# Interface edits in a nanobody designed against AhpD

The target was the alkylhydroperoxidase AhpD core.

Target sequence: MSTEPNTTDTAATRNPEEPPRLDWTEPAPDLYKAMVRLDRVAREGVDPVLLELVKIRASQLNRCAFCLDMHSKDALAAGESVERIVQLSAWQESRHFYTAKEIAALELTEAVTVLTDGFVPDEVYARARAAFDETELARLVGAIIVINAWNRFGVTFRLTPGHYTPGQYQHAH

Starting nanobody, numbered sequentially rather than by an antibody scheme: DVQLQESGGGLVQAGGSLRLSCAASGSISNLNVMGWWRQAPGKEREFVARIVYFGAIFLADSVKGRFTISIDSAENTLALQMNRLKPEDTAVYYCFADLDKEYWGQGTQVTVSS

Structure prediction before any mutation:
Amino acid sequence: MSTEPNTTDTAATRNPEEPPRLDWTEPAPDLYKAMVRLDRVAREGVDPVLLELVKIRASQLNRCAFCLDMHSKDALAAGESVERIVQLSAWQESRHFYTAKEIAALELTEAVTVLTDGFVPDEVYARARAAFDETELARLVGAIIVINAWNRFGVTFRLTPGHYTPGQYQHAH
Amino acid sequence: DVQLQESGGGLVQAGGSLRLSCAASGSISNLNVMGWWRQAPGKEREFVARIVYFGAIFLADSVKGRFTISIDSAENTLALQMNRLKPEDTAVYYCFADLDKEYWGQGTQVTVSS
Repeated sequence: MSTEPNTTDTAATRNPEEPPRLDWTEPAPDLYKAMVRLDRVAREGVDPVLLELVKIRASQLNRCAFCLDMHSKDALAAGESVERIVQLSAWQESRHFYTAKEIAALELTEAVTVLTDGFVPDEVYARARAAFDETELARLVGAIIVINAWNRFGVTFRLTPGHYTPGQYQHAH
Repeated sequence: DVQLQESGGGLVQAGGSLRLSCAASGSISNLNVMGWWRQAPGKEREFVARIVYFGAIFLADSVKGRFTISIDSAENTLALQMNRLKPEDTAVYYCFADLDKEYWGQGTQVTVSS
């Protein structure tokens, strides 16, 4: 015999998790492995602290919950402050939390991510060129593109956030 | 070259638990995929669980809610926790890794008695 529901019992119950739509890495392993190789190459020679901020900001803009789970946890495990992570979505008003180099990277991240909302303005590019040498800038743009690609896979296939554990995977340094 | 060595197999009653381990002899820093596959007598090898570069975990439908996969990169080990085991889970379990190339372990026998 089922117990009659008590409506007060479920007031604090969290919503159930949804499974992902597809493990996209299995049916196209060559595509997946090409993405992994590009990610490793693109992060070489870019400050990993700065790069985690870039990945979080891009993931906020693309609303990729799985990527936010991963990169916020990796940032915290590497010693990043909660304040700097939380302020990223409002960095224009919180510039004193970041270096000039970090701000230049965040500007570029927004322009490259939301490309058709003003393209990449000359002044954004000029500040990036002033902060990064040619190799660093090419790698930074590559890393922005790669996190945007991961974001799109994660959102399209509804990867489940909340279960990422830092330190289970190697990071390029 | 990397070598994979499974351990933790054995005989267990239905409803019981086992934990399989897979030790890698070399670095897994170039991890694309690690996972577990199994093969029952007279059947094709089938997917069980995998973990990928960005930490996502995928499980076969038949083991969801019962099996858990984890990796310890400091120990170079992959684990499969198997709970509420059924006779249908009886198989040789193989560790698999895609690093610089594909590697397979020798397999460990899991037998679930009713």

All structures and outcomes here are computed predictions, not laboratory measurements.

## V52E/A56I/D98F

The V52E/A56I/D98F mutant was predicted to bind much worse than the starting design, which was retained. Binder V52 and A56 in CDR2 had rested against target Y32 and F66, respectively, and binder D98 in CDR3 had formed a salt bridge with target K33. The mutant could not be placed reliably. A new charge beside an aromatic ring, added bulk and a lost ion pair were all plausible causes.

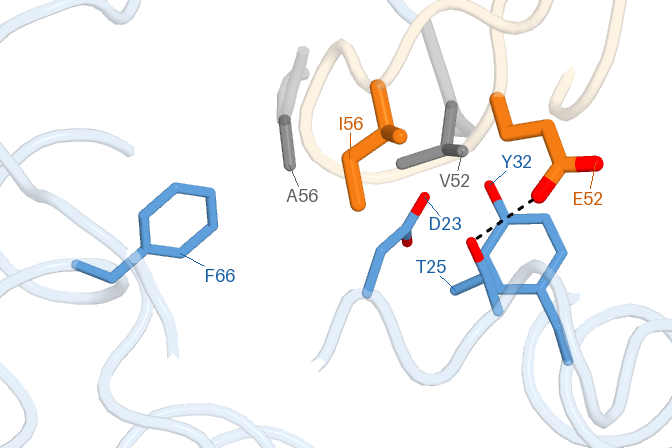
V52E and A56I near target D23, T25, Y32 and F66, with old side chains in gray, new ones in orange and target residues in blue. The close-ups each come from a single predicted structure, whose polar contacts are dashed; the description keeps to bonds found in a majority of the models.

## N32W

N32W was predicted to be harmful and was dropped. The binder's CDR1 asparagine had made a backbone hydrogen bond to target Y32 and lain against target K33. No dependable binding geometry emerged with tryptophan, whose large ring may not fit so close to the target helix.

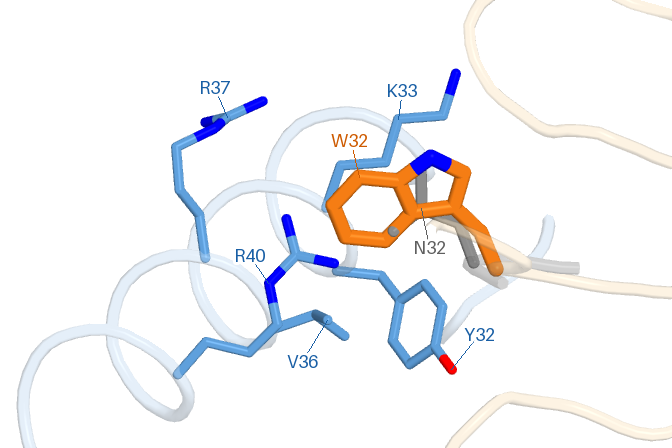
N32W with target Y32, K33, V36, R37 and R40.

## A56M

With A56M, the modelled interaction got weaker, and the starting design remained the best so far. The binder's alanine had touched target F66, whereas the mutant's placement was uncertain. Methionine is also nonpolar but much longer, so limited room was a possible explanation, consistent with the earlier mutant containing A56I.

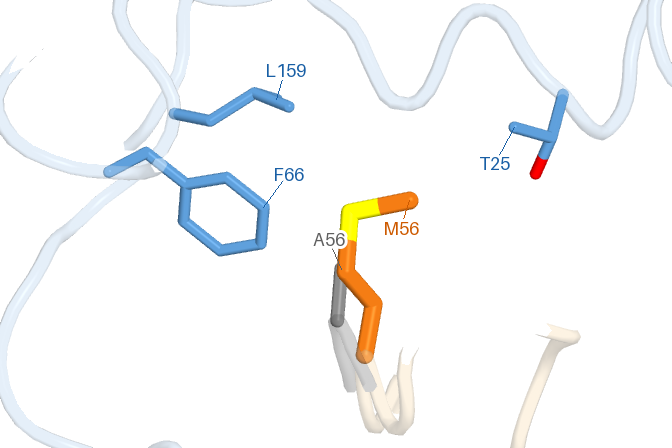
A56M with target T25, F66 and L159.

## S29A/I51V/D98T

S29A/I51V/D98T was predicted to be very harmful and was not kept. Binder S29 in CDR1 had made a backbone hydrogen bond to target R40, and binder I51 in CDR2 had only grazed target Q168 and Y169. The new contacts could not be assigned. Threonine removed the charge that had paired binder D98 with target K33, a plausible cost, although that edit was not tested alone.

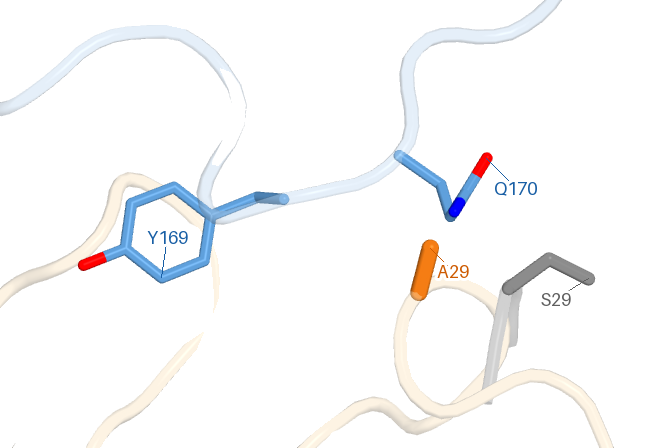
S29A overlaid on the earlier design's pose, with target Y169 and Q170.

## Y53I/L99I

The modelled interaction got much weaker with Y53I/L99I, so the starting design again stood. Binder Y53 in CDR2 had contacted target V36, D39, R40 and W150, with a hydrogen bond to D39 and a backbone hydrogen bond to target Y32. Binder L99 in CDR3 had no consistent partner. The mutant had no well-defined position on the target. Losing the tyrosine's contacts may have mattered in this background, but the two edits could not be separated.

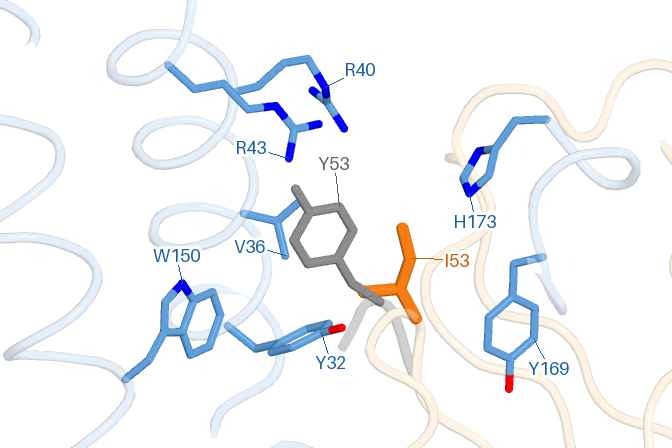
Y53I with target Y32, V36, R40, R43, W150, Y169 and H173.

## N32A/V33Y/V52I

The N32A/V33Y/V52I mutant was predicted to bind better and became the best design so far. Binder A32 kept the backbone hydrogen bond to target Y32 and nestled against target Y32 and V36 as well as K33. In CDR1, binder V33 had scarcely reached target Y32; its tyrosine replacement lay against target Y32 and K33 and hydrogen-bonded to the backbone of target T25. Binder residue 52 shifted its contact from target Y32 to T25.

Elsewhere, binder N30 gained contacts with target R40 and R43, and binder L99 reached target V36, while binder S29, L31 and Y53 lost their interactions with target R40. A small residue beside a large aromatic one may have fitted CDR1 more closely to the helix, though no single edit could be credited.

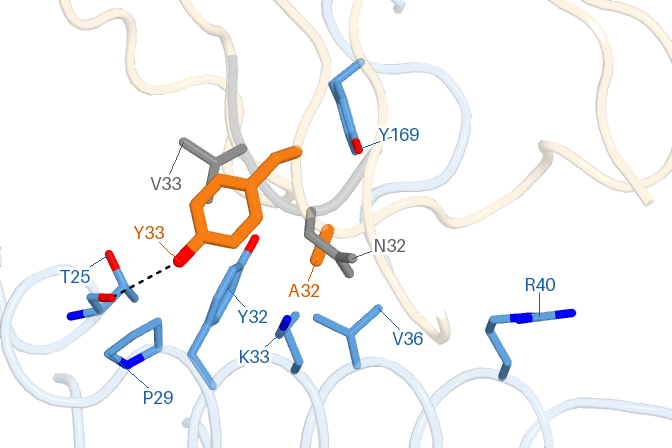
N32A and V33Y with target T25, P29, Y32, K33, V36, R40 and Y169.

## N30T/G55S/D100Y

N30T/G55S/D100Y was predicted to bind much worse than the best design so far and was discarded. Binder N30 had rested on target R40 and hydrogen-bonded to target R43, binder D100 in CDR3 had formed a salt bridge with target R37, and binder G55 in CDR2 had no lasting contact. No reliable complex was obtained. The edits may have deprived these arginines of suitable partners, or replacing the flexible glycine may have strained CDR2.

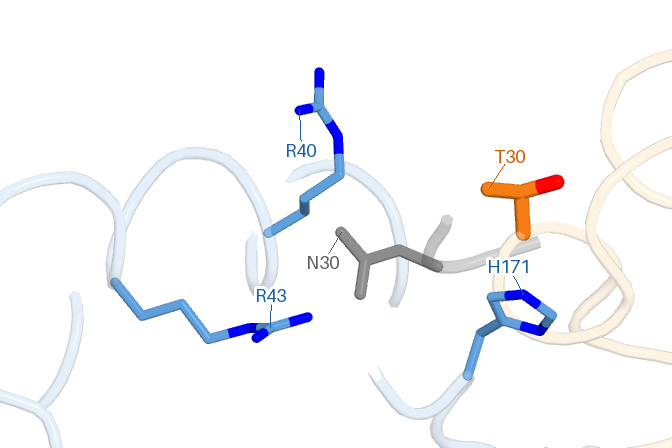
N30T with target R40, R43 and H171.

## L31M/F58Y

L31M/F58Y was predicted to be helpful, and both edits were carried forward. Binder L31 in CDR1 had made a backbone hydrogen bond to target Y169, which methionine only brushed. Binder F58 in CDR2 had lain against target E26, whereas tyrosine lightly touched target D23, T25 and E26. Binder S29 gained contact with target Y169, and binder N30 gained a backbone hydrogen bond to target R40. A hydroxyl could suit the target's acidic loop, but the contacts of the edited residues did not explain the gain.

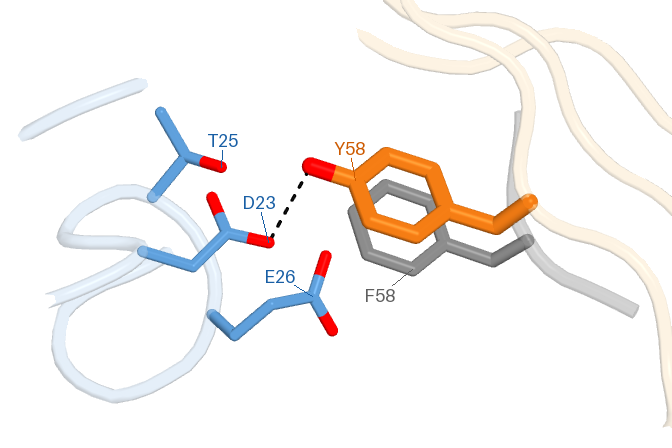
F58Y with target D23, T25 and E26.

## I28Y/Y33A/Y53K

With I28Y/Y33A/Y53K, the modelled interaction got much weaker, and the edits were dropped. Binder I28 in CDR1 had made only marginal contact with target Y169. Binder Y33, however, had engaged target T25, Y32 and K33, and binder Y53 had sat among target Y32, V36, D39, W150, Y169 and H171. The mutant's position was unresolved. Removing one ring and replacing another with a charge in partly nonpolar surroundings could both have contributed.

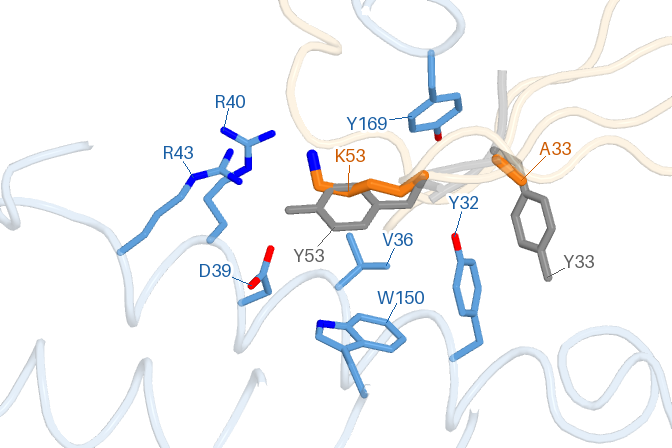
Y53K and Y33A with target Y32, V36, D39, R40, R43, W150 and Y169.

## Y53I

The single Y53I mutant was predicted to bind better and became the best design so far. The binder gave up the tyrosine's hydrogen bonds to target D39, R43 and H171. Isoleucine kept the backbone hydrogen bond to target Y32 and the contacts with target Y32, V36, W150 and Y169, while neighboring binder F54 gained contact with target W24.

Nonpolar fit thus appeared to matter more here than the lost hydrogen bonds. The same edit had fared very poorly alongside L99I in the starting design, suggesting that its effect depended on the surrounding sequence.

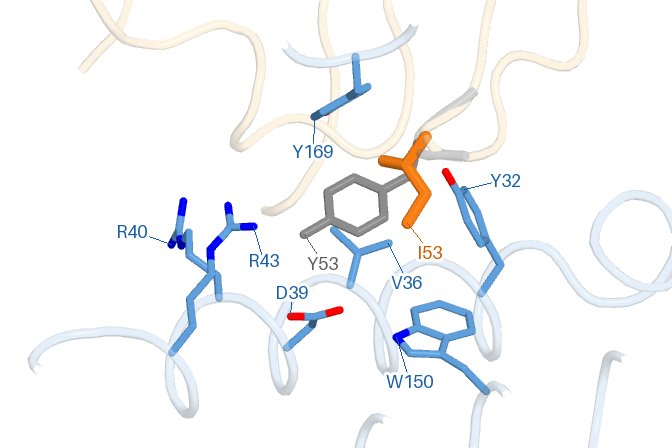
Y53I with target Y32, V36, D39, R40, R43, W150 and Y169.

## I52V

The reversion I52V was predicted to be harmful, so isoleucine stayed. Binder I52 had spanned target T25 and Y32; valine kept only the latter contact and added a backbone hydrogen bond to target Y169. Binder F54 traded target W24 for T25, and binder Y58 lost a hydrogen bond to target D23, although binder Y33 gained interactions with target T25 and P29. Isoleucine's extra carbon may have helped to seat CDR2 against the target loop.

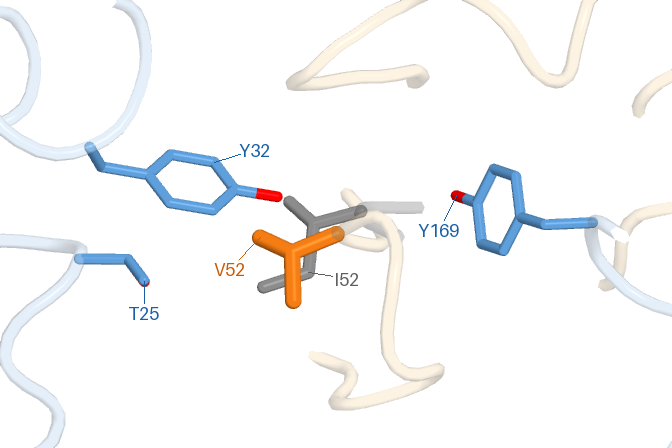
I52V with target T25, Y32 and Y169.

## A32W/I52M/I53F

The A32W/I52M/I53F mutant was predicted to bind much worse and was set aside. Binder A32, I52 and I53 had all touched target Y32, with A32 and I53 also making backbone hydrogen bonds to it. No trustworthy arrangement was found after the edits. Crowding around that tyrosine was a reasonable inference, in line with N32W, but the contributions of the other two edits were unknown.

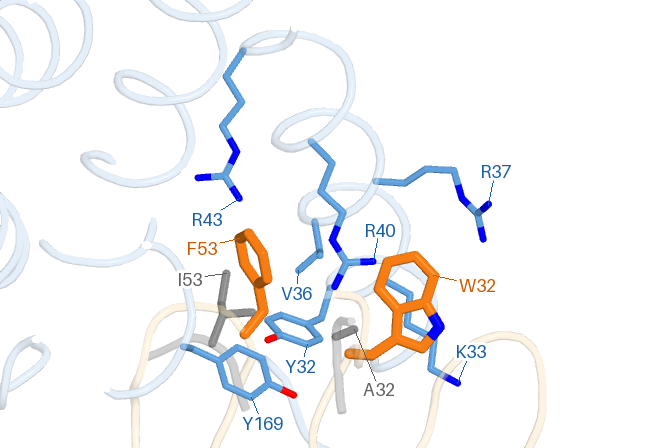
I53F and A32W with target Y32, K33, V36, R37, R40, R43 and Y169.

## N30D/I57T/L99I

The modelled interaction got stronger with N30D/I57T/L99I, which became the best design so far. Binder D30 stayed against target R40 and formed a salt bridge with target R43 where asparagine had made a hydrogen bond. Binder I99 retained leucine's contacts with target V36 and R37, lost that with target K33 and added a backbone hydrogen bond to R37. Binder position 57 in CDR2 had no regular partner before or after. A negative charge among the arginines was a plausible benefit, though the edits were only assessed together.

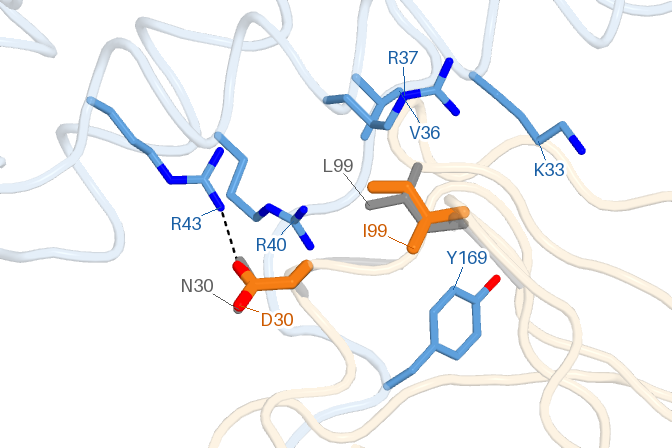
L99I and N30D with target K33, V36, R37, R40, R43 and Y169.

## S29T/Y33F/I99W

S29T/Y33F/I99W was predicted to be very harmful and was not adopted. Binder S29 had lacked a stable contact, whereas threonine made a backbone hydrogen bond to target R40 and touched target Y169 and Q170. Binder F33 added target P29 to the tyrosine's contacts, and binder W99 reached target R40 as well as V36 and R37.

However, binder residue 99 lost its backbone hydrogen bond to target R37, and binder D30 lost its salt bridge with target R43. The wider contact apparently did not make up for these polar interactions, though the responsible edit was not identified.

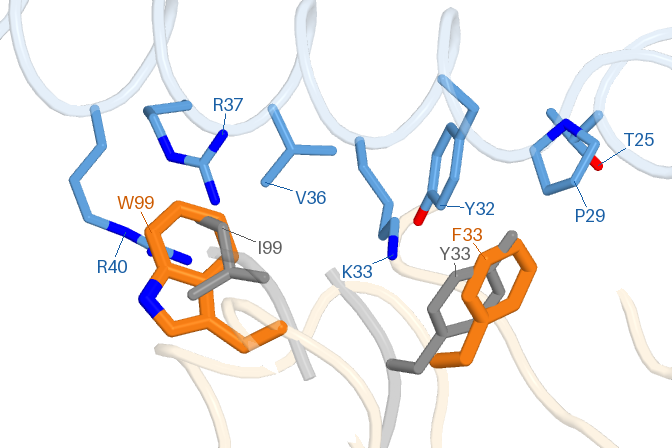
Y33F and I99W with target T25, P29, Y32, K33, V36, R37 and R40.

## R50T/Y58K/D98N

The R50T/Y58K/D98N mutant was predicted to bind much worse, leaving the best design so far unchanged. Binder R50 in CDR2 had formed a salt bridge with target E26, while threonine found no consistent partner. Binder K58 took over that pairing but lacked the tyrosine's hydrogen bond to target D23. Binder N98 made a hydrogen bond to target K33 in place of a salt bridge. Poorer matching of charged and polar groups probably contributed.

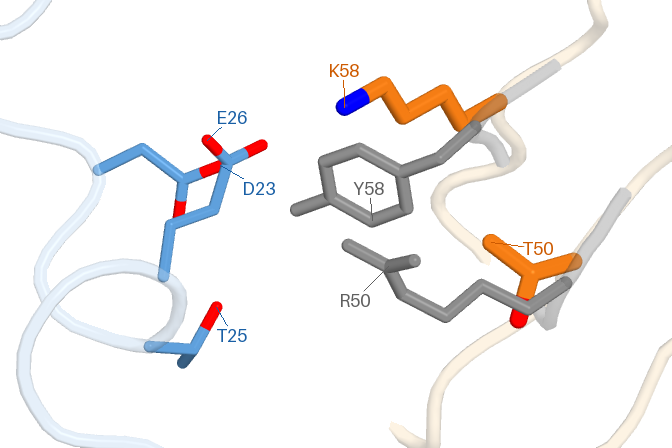
Y58K and R50T with target D23, T25 and E26.

## The resulting design

The best design overall carried N30D/L31M/N32A/V33Y/V52I/Y53I/I57T/F58Y/L99I. It was predicted to bind much better than the starting design, and its interface was modelled with confidence.

Final sequence: DVQLQESGGGLVQAGGSLRLSCAASGSISDMAYMGWWRQAPGKEREFVARIIIFGATYLADSVKGRFTISIDSAENTLALQMNRLKPEDTAVYYCFADIDKEYWGQGTQVTVSS

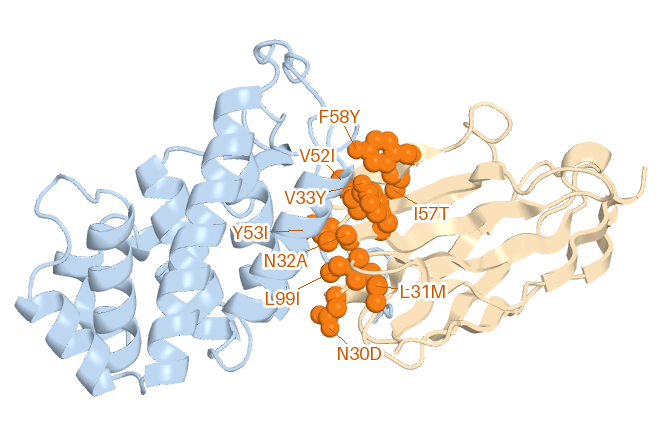
The whole final complex, with the target in pale blue, the binder in pale orange and side chains that differ from the start as orange spheres.

## What the predictions favored

The predictions favored a close, largely nonpolar fit around target Y32, V36 and W150. On the binder, this meant a small residue at 32, tyrosine at 33 and isoleucine at 52 and 53, with only the isoleucines supported by single-edit comparisons. Binder F54, which was never edited, extended this core to target W24, F66 and M70.

Around the core, the favored design matched the target's charges: binder D30 with target R43, binder D98 with target K33, and binder R50 with target E26. Binder Y58 offered a hydrogen bond to target D23, and binder I99 placed a medium-sized aliphatic side chain against target V36 and R37.

The predictions argued against tryptophan at binder position 32, methionine at 56 and shortening I52 to valine. Mutants that put a charge at binder position 52 or 53, or removed one at 50, 98 or 100, were also predicted to bind much worse, although each carried other edits as well.